Mutations in a nanobody designed against a Pseudomonadota transcriptional repressor

The target was a transcriptional repressor from Pseudomonadota: MTPSAKVDQQHSMEPRDHGQHDHGACVLSALERARTAFGDKGIKLTPLRQRVFEEIAGSHDALGAYEVLDRMARKSGERLAPISVYRAIDALLAAGVVHRIESKNAFFACHAPHQGQERHIALVCERCQTVIEVSGADIFAAMETASAACGFKLSLAVAEGSGLCPACATLPTIAQATGMVTQP

The starting nanobody, numbered sequentially rather than by an antibody scheme, was: QLQLQESGPGLVKPSETLSLTCTVSGGSVSAPDVKHSWIRQPPGKGLEWIGHIDHLEYTRYNPSLENRVTISVDTSKNQFSLKLSSVTAADTAVYYCARMDFFRGSGEVKAYRGQGTLVTVSS

Predicted complex (target, then binder):
């Protein structure tokens, strides 16, 4: 039993291999999915587009274009023109492997393939820019149902959330949180 | 079984540097796809995010504090730390360390928070 304010969601956190997670393999898997998406759209995945994708996909923060440029410069020492980064981001958006966070003018990479049954919604932390993805299946289905009920032919649906991530949120914020504080 | 424990002085003099460490047990501070954060709650106020450091050692700080904050990782001790310089009485607060684990395949996250430690800035 973990007292803290946060609530673990049960078994799926059998992290017997926490330190065994191979970050490089996960990024390579995301890159392979990106290559497939580019191929499906007929868009070239140039070395620059790949590097920009890797910066965005490697972060769990929503990154603006200048942040991407700064991170790339720190790694390579090479100074790119901002327009080059914006053009690469445009290609990643067109390929559907990166999405814009409309409220922040920032970008994040989808972890799951863009398939109908796996549509996700980005939840963006207003304080630290952390992005958490949640299933959007029910929300997008509701939008489809509502539009159909009034005869509207939906061609685009966009959903995102803004608030505080677990690290920036607090418990107990409500004063008398009645949080029984039996000192250990 | 991942747990976080804050440690450091409970009393700091004005103008000095507040220094805290968070020891991670049951997991690695350098694990991929994790963020380690510092948060504080001044008396009678809400929680204030101080900053975080990700597994690539990129940092982000609260703009109101960024000129005085450094967050770093010590992999040999499995710890991450906070240094807040030039403290005043306004920096008196309960300080918490926190961590988020991100699971890329599912998009799920898991969050952890320490018990907190009171730091008083006083002459």
């Amino acid at each position: 039993m973990t007292p803290s304010a946060k609530v673990d969601q049960q078994h799926s956190m059998e992290p017997r291999d926490h330190g065994q997670h191979d970050h490089g393999a996960c990024v390579l898997s995301a890159l392979e999915r990106a290559r497939t998406a580019f191929g499906d759209k007929g868009i070239k995945l140039t070395p620059l587009r790949q590097r920009v994708f890797e910066e965005i996909a490697g972060s769990h923060d929503a990154l603006g274009a200048y942040e991407v440029l700064d991170r790339m410069a720190r790694k390579s020492g090479e100074r790119l023109a901002p327009i080059s980064v914006y053009r690469a981001i445009d290609a990643l958006l067109a390929a559907g492997v990166v999405h814009r966070i409309e409220s922040k003018n920032a970008f994040f990479a989808c972890h799951a393939p863009h398939q109908g049954q796996e549509r996700h919604i980005a939840l963006v932390c207003e304080r630290c820019q952390t992005v958490i993805e949640v299933s959007g299946a029910d929300i997008f289905a509701a939008m489809e149902t509502a539009s159909a009920a009034c005869g509207f032919k939906l061609s685009l649906a966009v959903a995102e959330g803004s608030g505080l991530c677990p690290a920036c949120a607090t418990l107990p914020t409500i004063a008398q949180a009645t949080g029984m504080v039996t000192q250990p | 079984q991942l747990q976080l424990q804050e440690s450091g002085p409970g009393l700091v003099k004005p103008s000095e540097t507040l220094s805290l460490t968070c020891t991670v047990s049951g997991g690695s501070v350098s694990a991929p796809d994790v963020k380690h954060s510092w948060i504080r709650q001044p008396p009678g106020k809400g929680l204030e995010w101080i900053g975080h450091i990700d597994h690539l050692e990129y940092t982000r700080y609260n703009p109101s504090l960024e000129n005085r904050v450094t967050i770093s990782v010590d992999t040999s001790k499995n710890q991450f730390s906070l240094k807040l310089s030039s403290v005043t009485a306004a920096d008196t607060a309960v300080y918490y360390c926190a961590r988020m684990d991100f699971f890329r395949g599912s998009g799920e996250v898991k969050a952890y928070r320490g018990q907190g430690t009171l730091v008083t800035v006083s002459s």

All structures and effects on binding described here were computed, so they are plausible estimates rather than measurements.

Step 1 combined R60K in CDR2 with R99N in CDR3. Binder Arg60 formed salt bridges with target Asp61 and Glu67 and hydrogen bonds to the target backbone at Ala62 and Cys128, whereas binder Arg99 only grazed target His18. The variant ranked far worse than the parent, the best design so far. It could not be placed reliably on the target, perhaps because lysine cannot reproduce arginine's spread of hydrogen bonds, although R99N may have contributed.

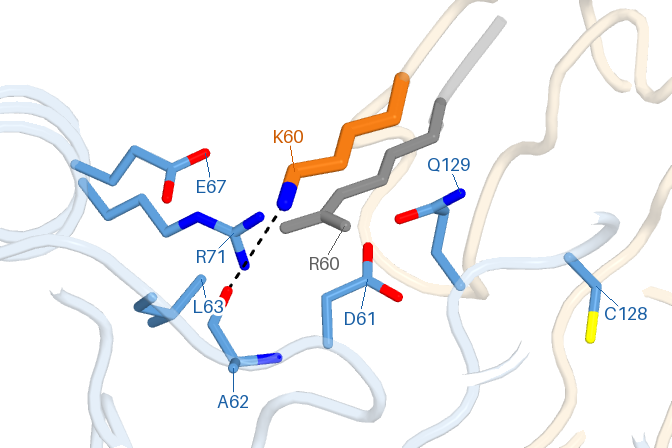
R60K is shown near target Asp61, Glu67 and Cys128, with the old side chain gray, the new one orange and target residues blue. Only one of the repeated predictions is pictured each time, with dashes for its possible hydrogen bonds; the text follows the consensus of the predictions, so the two can differ.

Step 2 paired H36W in CDR1 with H55N in CDR2. Binder His36 had no steady contact, while binder His55 lay against target His23 and hydrogen-bonded to it. This design ranked worse. Asn55 merely brushed target His60, and in the shifted pose binder Arg60 lost its salt bridge to target Asp61, while binder Met100 left target Thr130 and Cys165. Either the lost histidine pairing or the bulk of tryptophan could have been responsible.

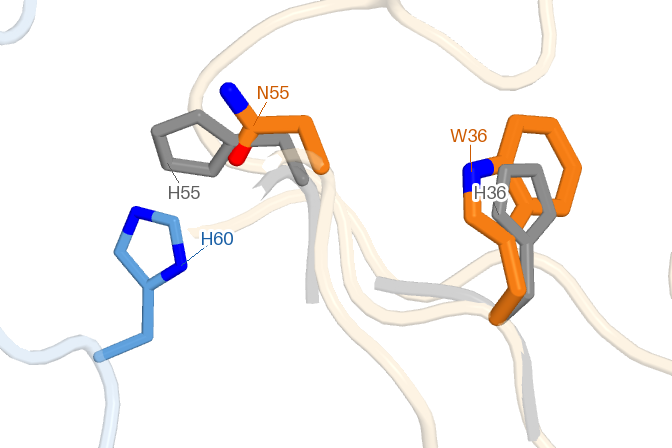
H55N and H36W are shown with target His60, the old binder laid onto the new pose.

In step 3, H55N was joined by G107P, at a CDR3 glycine that lightly touched target Glu133. The pair ranked worse. Asn55 held no steady contact, Pro107 only skimmed target residues 132 to 134, and binder Arg104 moved off target His111 as the pose shifted. Two setbacks sharing H55N suggested that the histidine was useful, though neither isolated it.

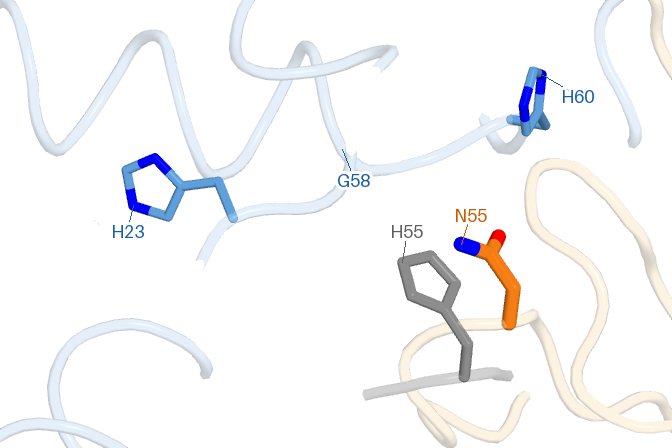
H55N is shown with target His23, Gly58 and His60.

Step 4 introduced H52Y and S106T. His52, in CDR2, hydrogen-bonded to target Asp61 and rested on target Cys128; Ser106, in CDR3, had no stable partner. The ranking was far worse. No dependable binding mode emerged, possibly because the larger tyrosine did not fit the space between those target residues.

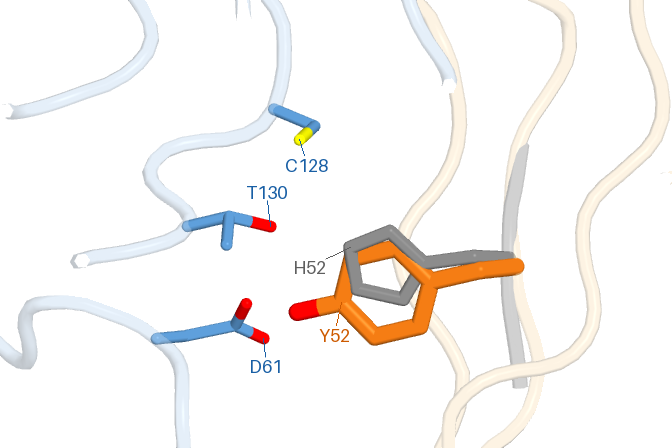
H52Y is shown with target Asp61, Cys128 and Thr130, the variant laid onto the parent's pose.

Step 5 replaced two CDR3 arginines through R99H and R104S. Arg99 made only glancing contact, but Arg104 lay against target Cys26, His60 and His111 and hydrogen-bonded to the backbone of target Ala57. The result ranked worse. Ser104 scarcely reached that patch, suggesting that serine was too short. The pose also moved, costing binder His55 its hydrogen bond to target His23.

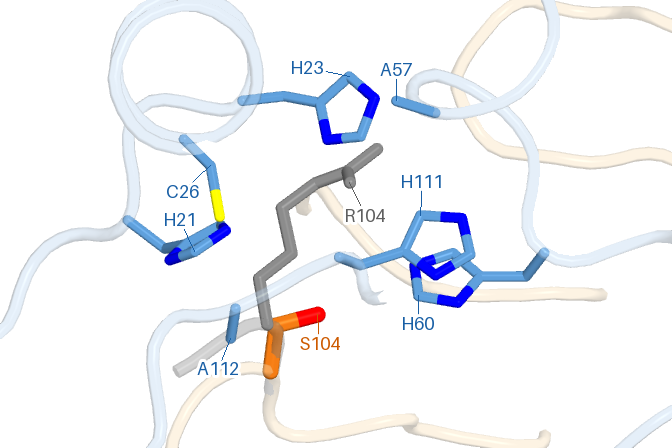
R104S is shown with target Cys26, Ala57, His60 and His111.

The mutations in step 6 were R60E, at the arginine bridging target Asp61 and Glu67, and G107R, beside target Glu133. Together they ranked far worse, and no reliable complex was predicted. Glutamate would face two acidic target residues, making repulsion a likely cause, though the effect of G107R could not be separated.

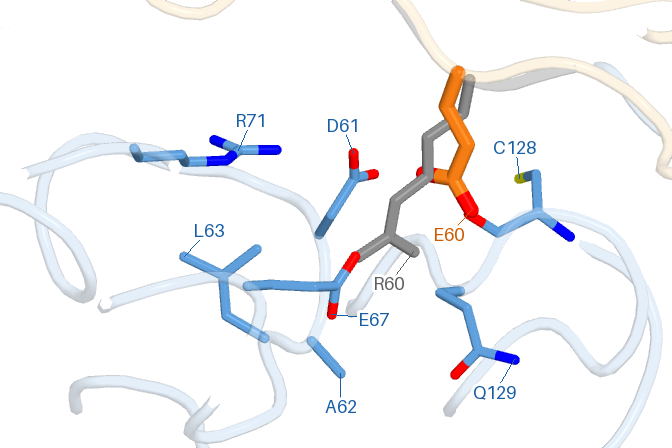
R60E is shown with target Asp61, Glu67 and Arg71, the variant laid onto the parent's pose.

Step 7 made F102D and A111E in CDR3, where Phe102 covered target His60 and Thr130 and Ala111 sat against target Pro166. This variant ranked far worse and had no convincing placement. Both mutations put charges at nonpolar contact positions, where burying a carboxylate would probably be costly.

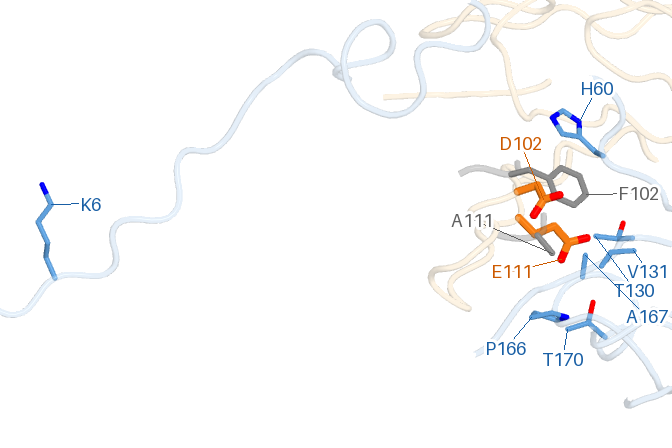
F102D and A111E are shown with target His60, Thr130 and Pro166.

Step 8 combined Y58R with G107P. Tyr58, in CDR2, leaned on target Arg71 and Arg74, while binder Gly107 hardly met the target. A far worse ranking followed, with the pose left uncertain. An arginine facing two target arginines was plausibly repelled, and proline may also have strained CDR3.

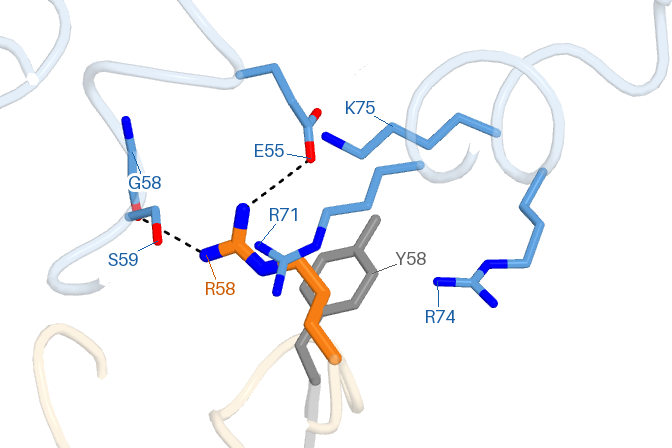
Y58R is shown with target Arg71, Arg74 and Lys75.

Step 9 changed neighboring CDR2 residues with E57N and Y58W. Glu57 had no lasting contact, and Tyr58 lay on target Arg71 and Arg74. The design ranked better and became the parent. Trp58 kept both contacts and added target Lys75, although the pose shifted and binder Lys35 lost its hydrogen bond to the backbone of target His60. A larger aromatic face likely suited these cationic side chains, but E57N may have shared the credit.

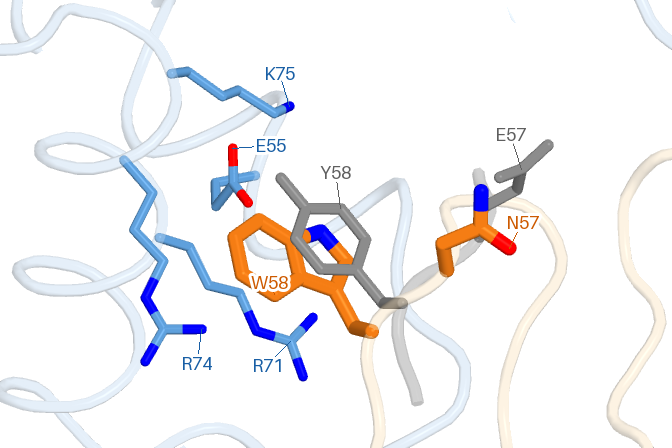
Y58W and E57N are shown with target Glu55, Arg71, Arg74 and Lys75.

Step 10 tested D33L in CDR1 and K110S in CDR3. Asp33 hydrogen-bonded to target His23 and His60, whereas Lys110 just brushed the target's C-terminal tail. The pair ranked far worse than the new parent. No trustworthy pose was found, and leucine's inability to form those hydrogen bonds seemed the likelier explanation.

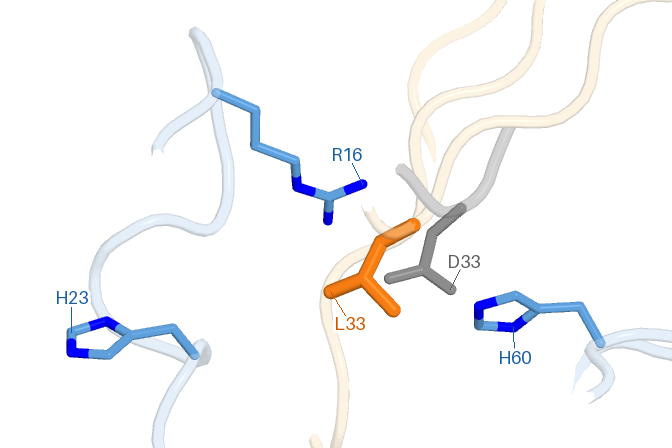
D33L is shown with target Arg16, His23 and His60.

Step 11 brought D54Y into CDR2 and R104Y into CDR3. Asp54 grazed target Arg71, while Arg104 contacted target Cys26 and hydrogen-bonded to target His111 and the Ala57 backbone. The variant ranked better, and both mutations were carried forward. Tyr54 settled against target Ser59, His60 and Asp61, hydrogen-bonding to the aspartate, and Tyr104 met target Cys26, His111 and Pro113. In the shifted pose, binder Trp58 gained target Gly58, Ser59 and Asp61. The added aromatic packing apparently outweighed losses that included the salt bridge from binder Lys35 to target Asp61.

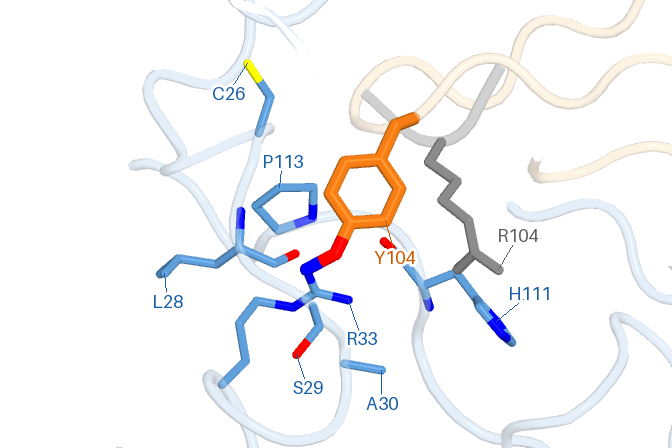
R104Y is shown with target Cys26, Arg33, His111 and Pro113.

Step 12 made A31S in CDR1 and L56G in CDR2, at positions without steady target contacts. The ranking was essentially unchanged, and the parent was retained. Neither new residue engaged the target, consistent with both lying outside the interface.

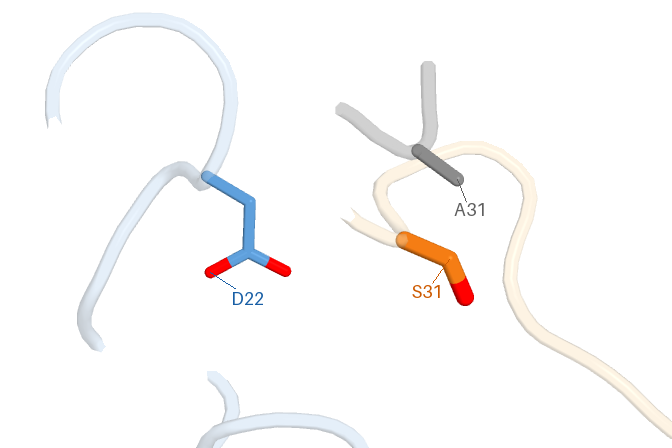
A31S is shown with target Asp22.

Step 13 paired W58D with G105N. Binder Trp58 by then spanned target Gly58, Ser59, Asp61, Leu63 and Arg71, and Gly105 in CDR3 skimmed the surface around target Pro113. The design ranked far worse. Asp58 formed a salt bridge with target Arg71, but the broad packing vanished, the pose moved and binder Tyr54 lost its hold on target Asp61. The charge pair seemingly could not replace an aromatic surface, though G105N may have added to the loss.

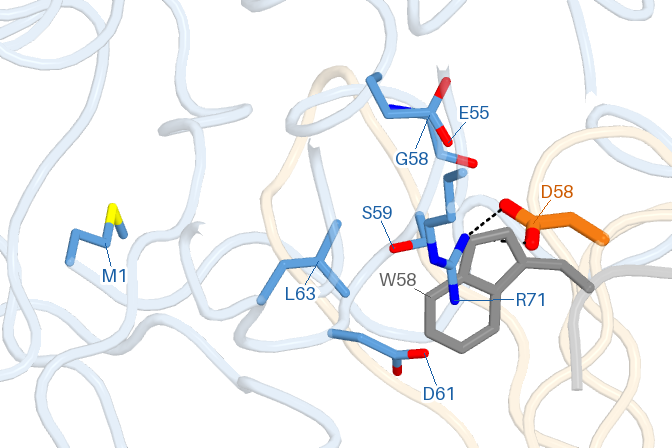
W58D is shown with target Gly58, Ser59, Asp61, Leu63 and Arg71.

In step 14, CDR3 received M100Q and S106L. Met100 rested on target Cys165 and Pro166, and Ser106 had no regular partner. This combination ranked far worse. Gln100 touched target Ala167 instead, Leu106 gained a patch including target Ala112, His120 and Val134, and binder Tyr54 parted from target Asp61. Glutamine may have been too polar for the methionine's site, or the new leucine contacts may have drawn the binder out of position.

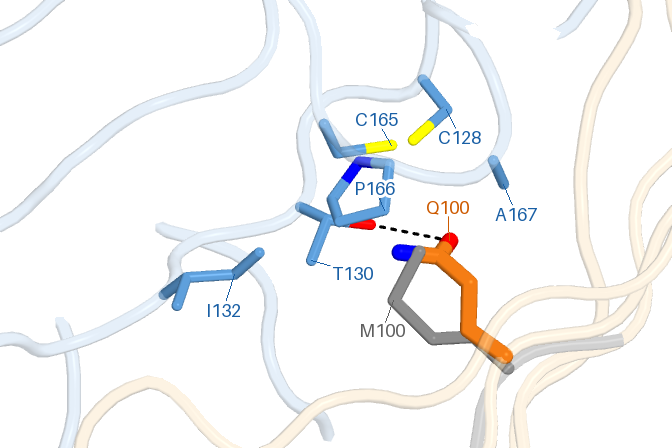
M100Q is shown with target Cys165, Pro166 and Ala167.

Step 15 combined A31S and H36N in CDR1, where neither original residue had a steady target contact. The variant ranked better, and both mutations were kept. The new residues also stayed off the target, but the pose shifted: binder Met100 gained target Ile132, and framework Arg113 met target Leu171 and hydrogen-bonded to the backbone of target Ala169. The neutral result of step 12 pointed tentatively to H36N, but direct contacts did not explain the gain.

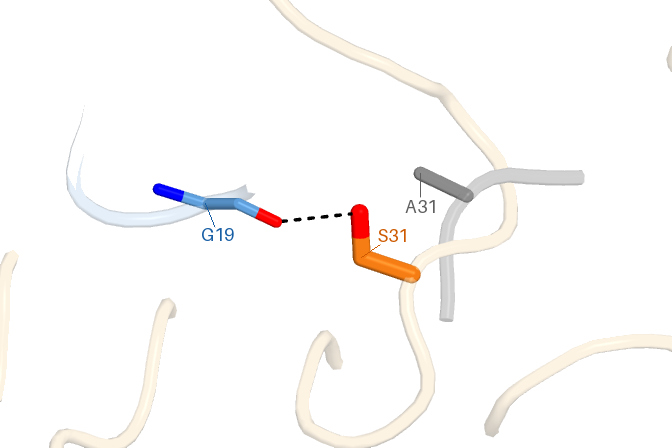
A31S is shown with target Gly19.

The best design overall carried A31S, H36N, D54Y, E57N, Y58W and R104Y. It ranked far better than the start, and its interface was predicted with confidence. Its sequence was: QLQLQESGPGLVKPSETLSLTCTVSGGSVSSPDVKNSWIRQPPGKGLEWIGHIYHLNWTRYNPSLENRVTISVDTSKNQFSLKLSSVTAADTAVYYCARMDFFYGSGEVKAYRGQGTLVTVSS

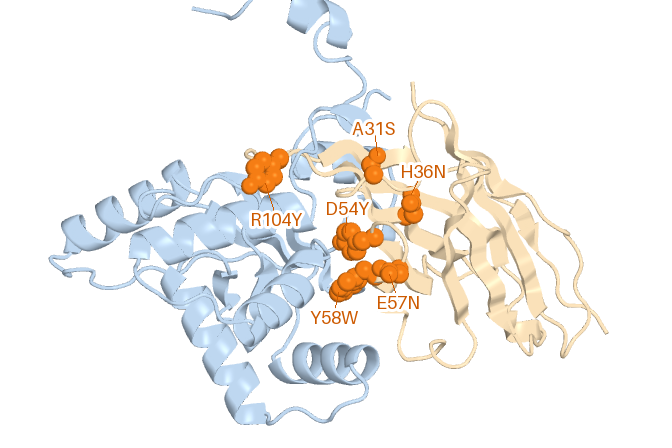
The whole final complex is shown with the target pale blue, the binder pale orange and the side chains that differ from the start as orange spheres.

Overall, the predictions favored a CDR2 that combined polar and aromatic contacts around target Asp61. Binder His52 and Tyr54 hydrogen-bonded to that residue, binder Arg60 formed salt bridges with it and target Glu67, and a large aromatic at binder position 58 reached from there to target Arg71. In CDR1, polar Asp33 and Lys35 hydrogen-bonded to target His60 and Thr130, respectively.

In CDR3, the predictions favored nonpolar Met100, Phe102, Val109 and Ala111 over the surface formed by target Thr130, Ile132, Cys165 and Pro166. They also favored a large side chain at binder position 104, where tyrosine finally lay against target His111 and hydrogen-bonded to target Arg33. Framework Ile39, Leu47 and Trp49 added packing but were never varied. With the caveat that mutations were always tested in pairs, the predictions disfavored lysine or glutamate at binder position 60, charge at 58, 102 or 111, tyrosine at 52, asparagine at 55, leucine at 33, glutamine at 100 and serine at 104.